Student: The target is a ribosomal protein S18 acetylase RimI-like enzyme from Cellvibrionales: MPEISFRPCHPRDVDRAVPLIYSSGPAAFDYVFCDCSEQQSLEFLRQAFVAGNSEFGYRQHTAALLDGTLVGVGAIRDATQNLAFTLSAFRSIASFYPPLAAMRTITRGLRAELVIQPPKSGVGVIYHLGVVPEYRGRGIGKKLLQKLLGRIHEKGLETAALDVAETNPRAKSLYKCMGFSEKHTRTTGLHSRFGRVPDHTHMELPLNSGKQPV

The starting design is a 91-residue minibinder: MSKREKYREKRRKKLEKILEILDEMLEEIEALVKEFKSSNGDDDDDDKEKIREKIREIVAIFLILMQIIIILIHLEEEEEEEEEEEEEEEE

Predicted complex (target, then binder):
Amino acid sequence: MPEISFRPCHPRDVDRAVPLIYSSGPAAFDYVFCDCSEQQSLEFLRQAFVAGNSEFGYRQHTAALLDGTLVGVGAIRDATQNLAFTLSAFRSIASFYPPLAAMRTITRGLRAELVIQPPKSGVGVIYHLGVVPEYRGRGIGKKLLQKLLGRIHEKGLETAALDVAETNPRAKSLYKCMGFSEKHTRTTGLHSRFGRVPDHTHMELPLNSGKQPV
Amino acid sequence: MSKREKYREKRRKKLEKILEILDEMLEEIEALVKEFKSSNGDDDDDDKEKIREKIREIVAIFLILMQIIIILIHLEEEEEEEEEEEEEEEE
């Protein structure tokens, strides 16, 4: 039986974690973070991961390990972090790009946030969920998602949420099987010469299941 | 479409308009930087300083609009919906 364990990510996980983070939305990361070269999105993600303070930082991510090897990654966030994450992301962008490129990248990031929106109050959002392809189909993604849902519940948040790209129907099916329901789909035409933001469906799972008279 | 869905759509359209203004400001900054570089070998330092002042002004406004967008996206979405409902009730 495979032994799956979980721990917080560490800066030394960058080489294993960042490709998995990127795999959660390659086209969207390229749209936002590639300004003049195809390599910039992964290079930015590596720098931001190690810096640790933004939504891209190692501090936000949980590692899933199979027999001691990192095989999955996922993160949670909530509304109490929104301003701090935005400021930290802008600081990371300003330190990585020249000034005009930083301004362009921030604008594309803000456009992407109209599609993949930050959490509302009381909502815990799961994001950057990725599993090494060779280990898919072994329930690692489900177990990691269950771990992250548990953390959202432990924080006292009322609702878990996620945004799933139109290009990932298997993930959408998994989330439905785990009890998430579709709330809306945001359509977009956002594209650049490097990437695009696909349409995203926002899905939610209430964590307080007790009935109350109303 | 529900009343709340209509308000969210109006808010999204307002944010898209502000982002269009940011794109226009970026185009102007890029044009001014190009104009500045094309005069780099000239002896006319007054023209270069005028271009620098224009760039500084546009960048300052860009940063202010960026801060407004961040507030609208992250911190005030529910408050704006409440304010729009109150305005409609007054009418």
């Amino acid at each position: 039986m495979p032994e799956i364990s979980f721990r917080p990510c560490h800066p030394r996980d960058v080489d294993r974690a960042v490709p998995l983070i990127y795999s959660s939305g390659p086209a969207a990361f390229d749209y936002v973070f590639c300004d003049c070269s195809e390599q910039q999105s992964l290079e930015f993600l590596r720098q931001a991961f190690v810096a640790g303070n933004s939504e891209f930082g190692y501090r936000q991510h949980t590692a899933a390990l199979l027999d001691g090897t990192l095989v999955g990654v996922g993160a949670i966030r909530d509304a109490t972090q929104n301003l701090a994450f935005t400021l930290s992301a802008f600081r990371s962008i300003a330190s990585f790009y020249p000034p005009l490129a930083a301004m362009r990248t921030i604008t594309r990031g803000l456009r992407a946030e109209l599609v993949i929106q930050p959490p509302k109050s009381g909502v815990g959002v799961i994001y950057h969920l990725g599993v090494v392809p060779e280990y898919r189909g072994r329930g690692i993604g489900k177990k990691l998602l269950q771990k992250l849902l548990g953390r959202i519940h432990e924080k006292g948040l009322e609702t878990a949420a996620l945004d799933v790209a139109e290009t990932n129907p298997r993930a959408k099916s998994l989330y439905k099987c785990m009890g998430f329901s579709e709330k809306h789909t945001r359509t977009t035409g956002l594209h650049s010469r490097f990437g695009r933001v696909p349409d995203h469906t926002h899905m939610e799972l209430p964590l307080n299941s007790g009935k109350q008279p109303v | 479409m529900s009343k709340r869905e209509k308000y969210r759509e109006k808010r999204r359209k307002k944010l898209e308009k502000i982002l269009e203004i940011l794109d226009e400001m970026l185009e102007e900054i890029e044009a001014l930087v190009k104009e500045f570089k094309s005069s780099n070998g000239d002896d006319d330092d007054d023209d270069k300083e005028k271009i620098r002042e224009k760039i500084r002004e546009i960048v300052a406004i860009f940063l202010i609009l960026m801060q407004i967008i961040i507030i609208l996206i992250h911190l005030e979405e529910e408050e704006e919906e409440e304010e729009e409902e109150e305005e409609e009730e007054e009418e």

Where do they meet?

Tutor: Every structure and outcome here is computed, and none is measured in an assay. Two binder helices lie against a mostly helical site. On helix 1, Leu19 touches target Leu110, Arg111 and Leu114, while Asp23 and Glu30 form salt bridges with target Arg111 and Arg104, respectively. Helix 2 covers target Phe90, Met103 and Ile106 and reaches the loop carrying Pro118 and Lys120.

Student: Is a candidate with D23N and I73V better, worse or tied?

Tutor: Far worse, by prediction, with no reliable placement on the target. Asparagine lacks the charge that pairs with target Arg111, and valine shortens a helix 2 side chain resting on target Leu114 and Pro118. Either could matter.

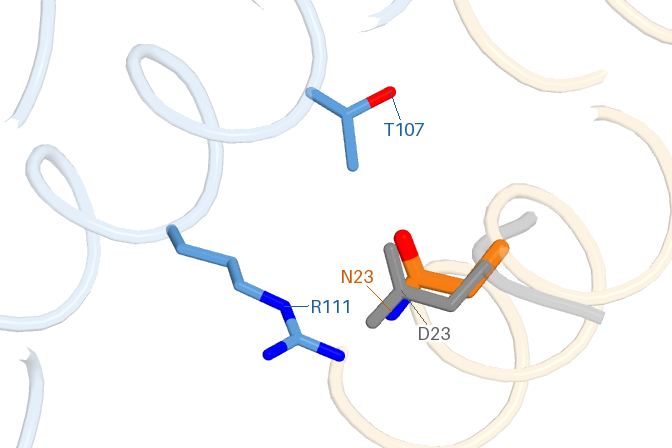
D23N, with the old side chain gray, the new one orange, and target Thr107 and Arg111 blue. Only one of the repeated predictions is pictured each time, with dashes for its possible hydrogen bonds; the discussion ignores those that don't recur across predictions.

Student: Do L19F, L22F and E30V make the binder less effective?

Tutor: Yes, far less in the model, which finds no convincing arrangement. Bulky rings on helix 1 may crowd the target around Thr107 and Leu110, and valine cannot keep the salt bridge to target Arg104.

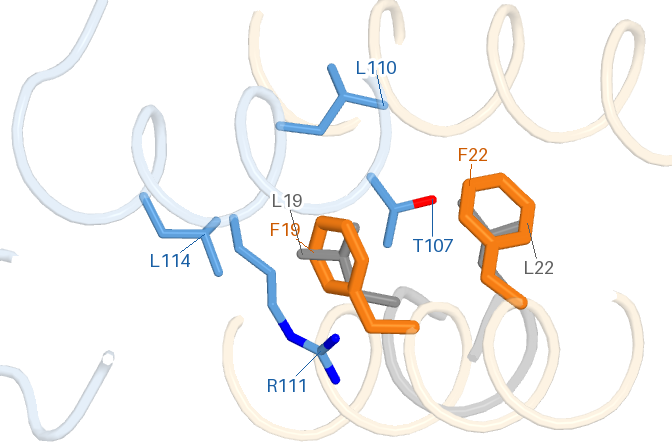
L19F and L22F beside target Thr107, Leu110, Arg111 and Leu114.

Student: Tighter or looser binding after L26W, M66F, I69V and E77Q?

Tutor: Predicted binding is far looser, and the pose is uncertain. Originally, binder Leu26 lies against target Met103 and Arg104, and binder Met66 against target Phe90 and Ile106. Rigid aromatics may fit poorly there, though no substitution is isolated.

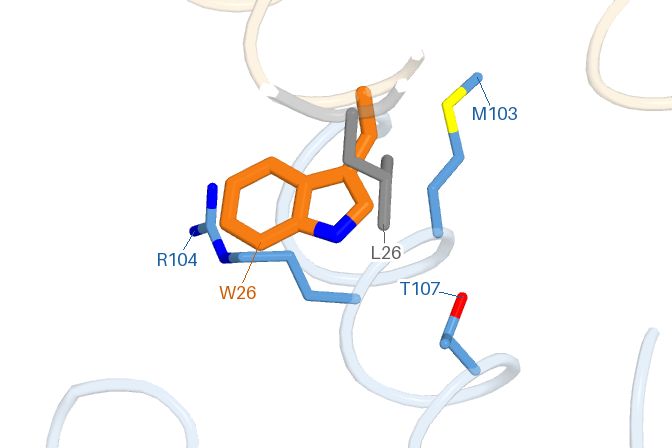
L26W beside target Met103, Arg104 and Thr107.

Student: Relative to the best design so far, how does a candidate with L19Y, I29T and I70L bind?

Tutor: More loosely, as modelled. Binder Tyr19 keeps leucine's neighbours and adds a backbone hydrogen bond with target Arg111, and binder Thr29 still meets target Leu100. But binder Leu70 loses target Phe90, and binder Met66 trades target Ile106 for Leu110, suggesting poorer hydrophobic packing.

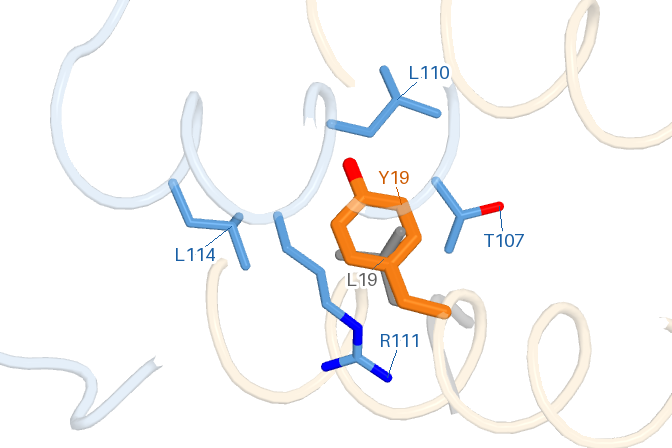
L19Y beside target Thr107, Leu110, Arg111 and Leu114.

Student: Would you call L19T, L26I and I73S better, worse or a tie?

Tutor: Worse, by prediction. Binder Ile26 keeps the same partners. Binder Thr19 hydrogen-bonds to target Arg111 but loses Leu114, and binder Ser73 lets go of target Leu114 and Pro118. The polar gain apparently fails to repay the lost packing.

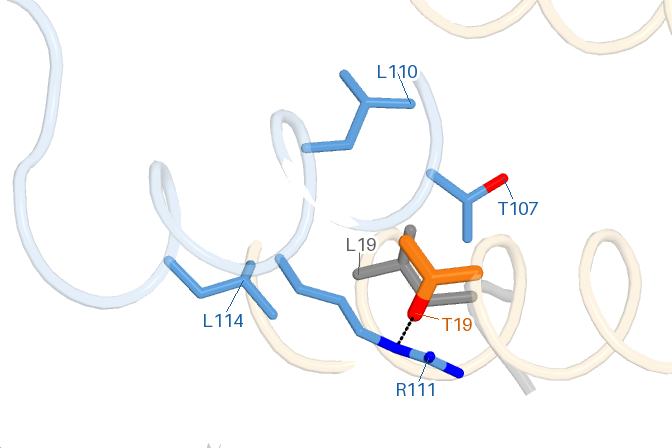
L19T facing target Thr107, Leu110, Arg111 and Leu114.

Student: Do R8H and E77N weaken binding?

Tutor: No, expected binding is about equal, so the starting design stays. Histidine removes a positive charge near target Lys120 but finds no steady partner, while binder Asn77 only grazes that lysine, which glutamate rests against. The effects may cancel, or both be small.

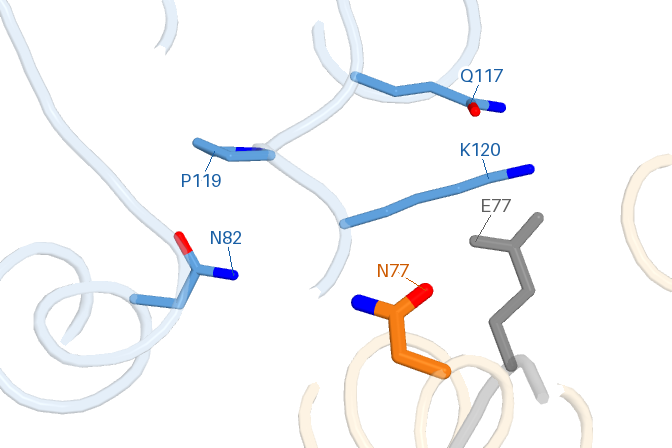
E77N near target Asn82, Gln117, Pro119 and Lys120.

Student: Tighter or looser with R8N, E16W, L19R and E77W?

Tutor: Far looser, the prediction says, with no trustworthy pose. Arginine at binder position 19 would put a positive charge beside target Arg111 and the oily Leu110 and Leu114. The large tryptophans may also interfere.

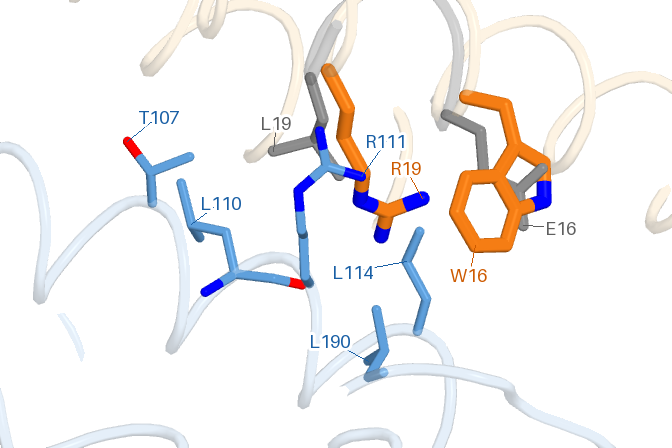
L19R and E16W laid onto the earlier design's pose, near target Leu110, Arg111, Leu114 and Leu190.

Student: How do I29Y, E30Q and I73L compare with the best design so far?

Tutor: Computed affinity roughly matches, and they are not kept. Binder Gln30 loses the salt bridge to target Arg104, binder Tyr29 additionally reaches target Met103, and binder Leu73 switches to target Glu113. Added packing may offset the lost charge pair.

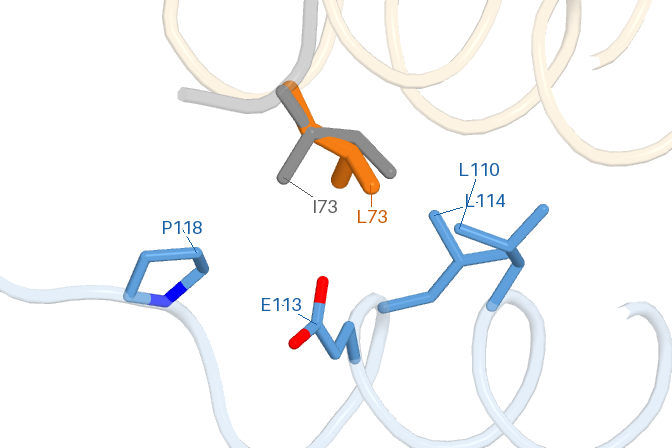
I73L near target Leu110, Glu113, Leu114 and Pro118.

Student: Better, worse or tied for L19V with F62W?

Tutor: Better in the model, and both carry forward. Binder Val19 touches only target Arg111, while the larger Trp62 on helix 2 spans target Met103 and Ile106, taking over the latter from binder Met66. Binder Arg12 also gains target Leu114. The broader ring plausibly helps, but the credit cannot be divided.

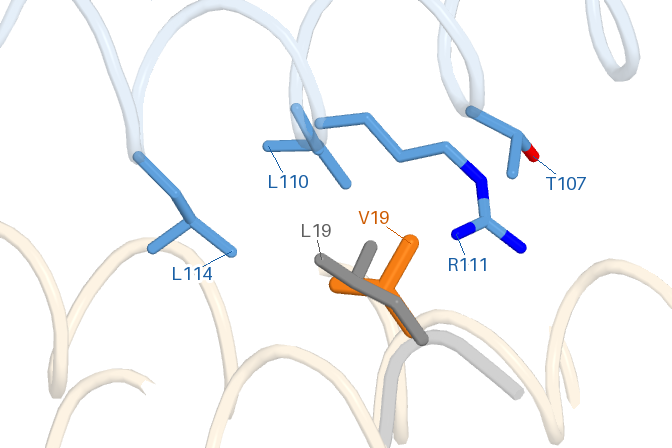
L19V beside target Thr107, Leu110, Arg111 and Leu114.

Student: Do V19T and I73Y make that design less effective?

Tutor: Yes, far less, by prediction. Binder Thr19 adds a hydrogen bond to target Arg111, while binder Tyr73 keeps target Pro118 but loses Leu114. Weaker hydrophobic cover may contribute, though the contacts hardly explain so large a drop.

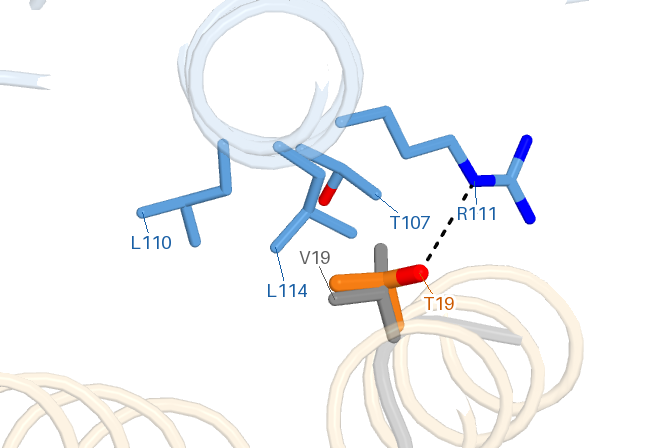
V19T beside target Thr107, Leu110, Arg111 and Leu114.

Student: Tighter or looser after R12Y, D23E, I73K and E77Q?

Tutor: Predicted binding is tighter, and all four join the best design so far. The pose shifts. Binder Tyr12 lies on target Leu114 and Gln117, removing a positive charge near target Arg186. Binder Glu23 keeps the bridge to target Arg111 and reaches Thr107. Binder Lys73 exchanges its old packing for target Thr86 and a salt bridge with Glu113, while binder Gln77 makes little contact.

Elsewhere, binder Glu16 now pairs with target Arg111, and binder Arg8 hydrogen-bonds to the backbone of target Pro118. Better charge matching is a reasonable inference for the group.

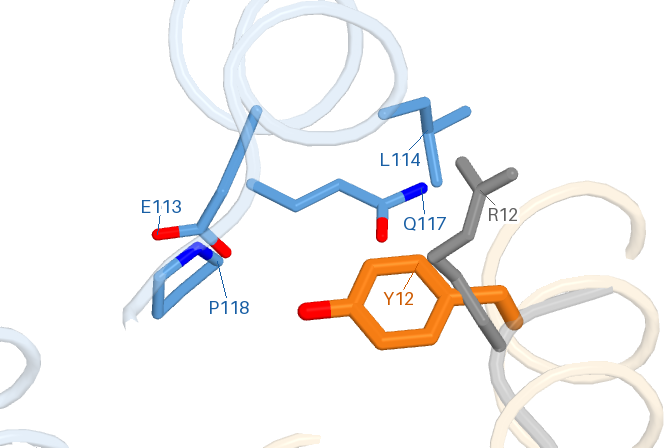
R12Y near target Glu113, Leu114, Gln117 and Pro118, with the old binder laid onto the new pose.

Student: Against the best design so far, is a candidate with E16L and E84Y tighter or looser?

Tutor: Looser, as computed. Binder Leu16 still touches target Leu114 but cannot form the salt bridge with Arg111. Binder Tyr84 loses glutamate's hydrogen bond to target Ser121, and binder Arg8 slips off the same loop. Any of these losses could contribute.

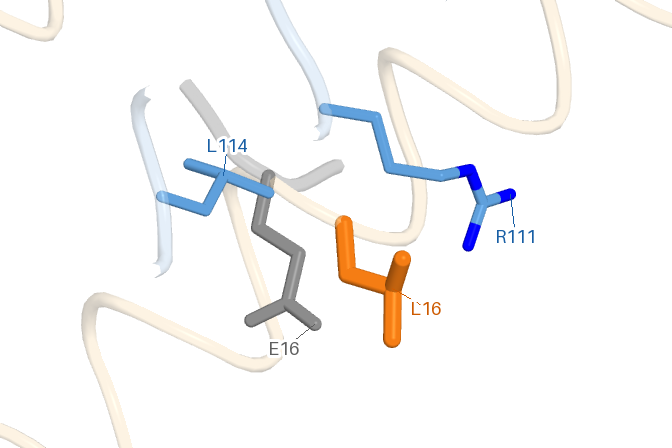
E16L beside target Arg111 and Leu114.

Student: How would you tag E16I, E23L, V59T and Q77M: better, worse or tie?

Tutor: Far worse, in the prediction. Binder Ile16 and Leu23 still touch the target but leave its Arg111 without acidic partners, a likely cost. Binder Thr59 scarcely reaches target Met103, which valine contacts, and binder Met77 only brushes the surface.

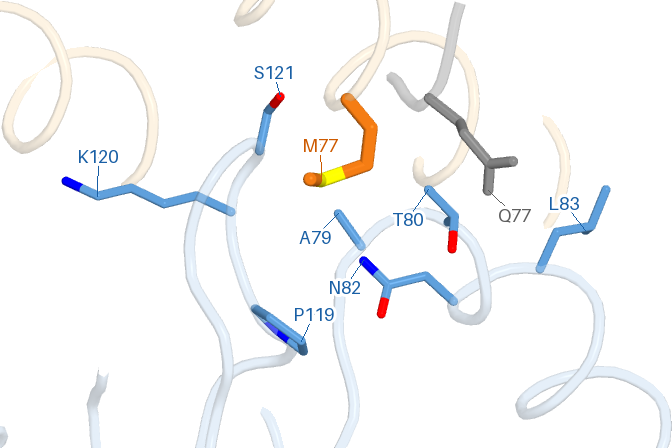
Q77M near target Ala79, Asn82, Pro119 and Lys120.

Student: Do E5A, E16L, E30R and Q77N impair binding?

Tutor: Yes, modelled binding is far weaker. Binder positions 5 and 77 have little contact to lose, but E16L removes a bridge to target Arg111, and E30R turns attraction to target Arg104 into likely repulsion. The pose also moves. Charge mismatch seems a probable cause.

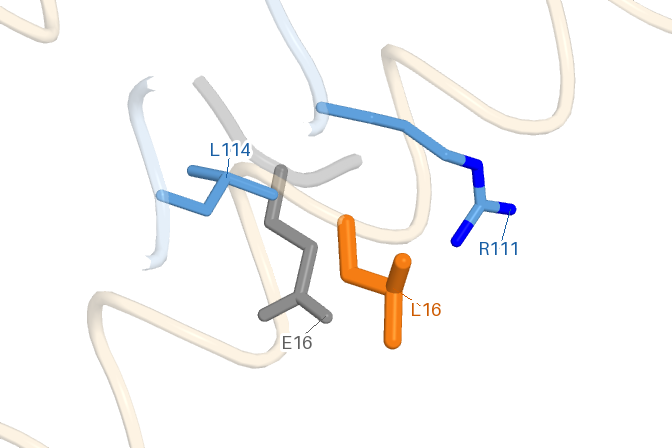
E16L facing target Arg111 and Leu114.

Student: Tighter or looser with R8H and E80D?

Tutor: Looser, by prediction. Binder His8 loses arginine's hold on target Pro118 and Lys120, while binder Asp80 touches target Ser121 without glutamate's hydrogen bond. R8H also appears in an earlier tie, but there arginine has no backbone hydrogen bond to give up, which may explain the difference.

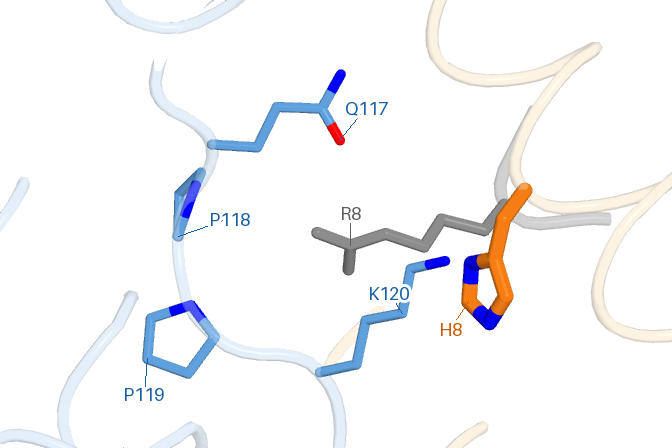
R8H near target Gln117, Pro118, Pro119 and Lys120.

Student: Relative to the best design so far, do M66L, E80D and E84Y give a tighter or looser binder?

Tutor: Tighter, as predicted, and all are kept. Binder Leu66 retains target Phe90 and Ile106 but releases Leu110. Binder Asp80 touches target Lys120 and hydrogen-bonds to Ser121, while binder Tyr84 covers target Ser121 and Gly122 and hydrogen-bonds to Glu158. Binder Glu9 gains a salt bridge with target Arg186. E80D and E84Y each also occur in a losing candidate, so their value seems to depend on the accompanying substitutions.

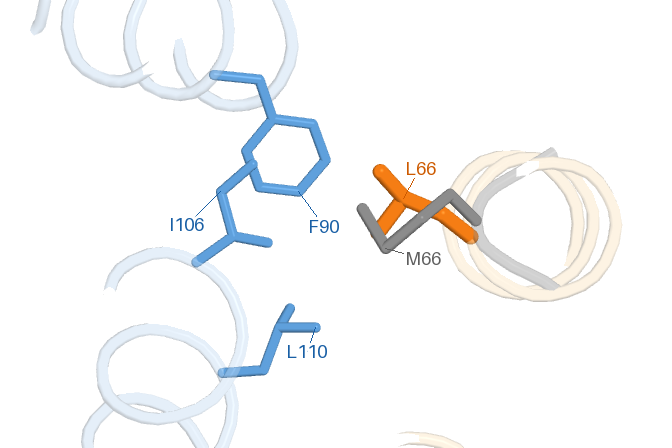
M66L beside target Phe90, Ile106 and Leu110.

Student: Which design is best overall?

Tutor: The one carrying R12Y, L19V, D23E, F62W, M66L, I73K, E77Q, E80D and E84Y. It is predicted to bind far better than the start, with a confidently modelled interface.

Its sequence is: MSKREKYREKRYKKLEKIVEILEEMLEEIEALVKEFKSSNGDDDDDDKEKIREKIREIVAIWLILLQIIIILKHLEQEEDEEEYEEEEEEE

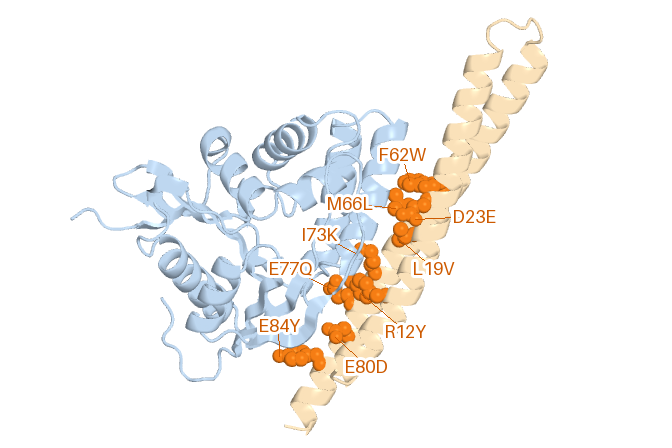
The final complex, with the target pale blue, the binder pale orange, and side chains that differ from the start as orange spheres.

Student: What does this target want from a binder?

Tutor: The predictions favor a hydrophobic centre bordered by matched charges, though every substitution is judged alongside others. In the centre, binder Val19, Leu26, Trp62, Leu66 and Ile70 cover target Phe90, Met103, Ile106 and Leu110. Around it, they favor acids at binder positions 16 and 23 for target Arg111, lysine at 73 for target Glu113, and tyrosine at 12 for target Leu114 and Gln117. Binder Glu30 suits target Arg104, although glutamine appears tolerable. Along the target loop from Pro118 to Gly122, they favor hydrogen-bonding side chains: binder Arg8, Asp80 and Tyr84.

They weigh against aromatic, polar or positive residues at binder position 19, hydrophobic replacements for the acids at 16 and 23, and a positive charge at 30.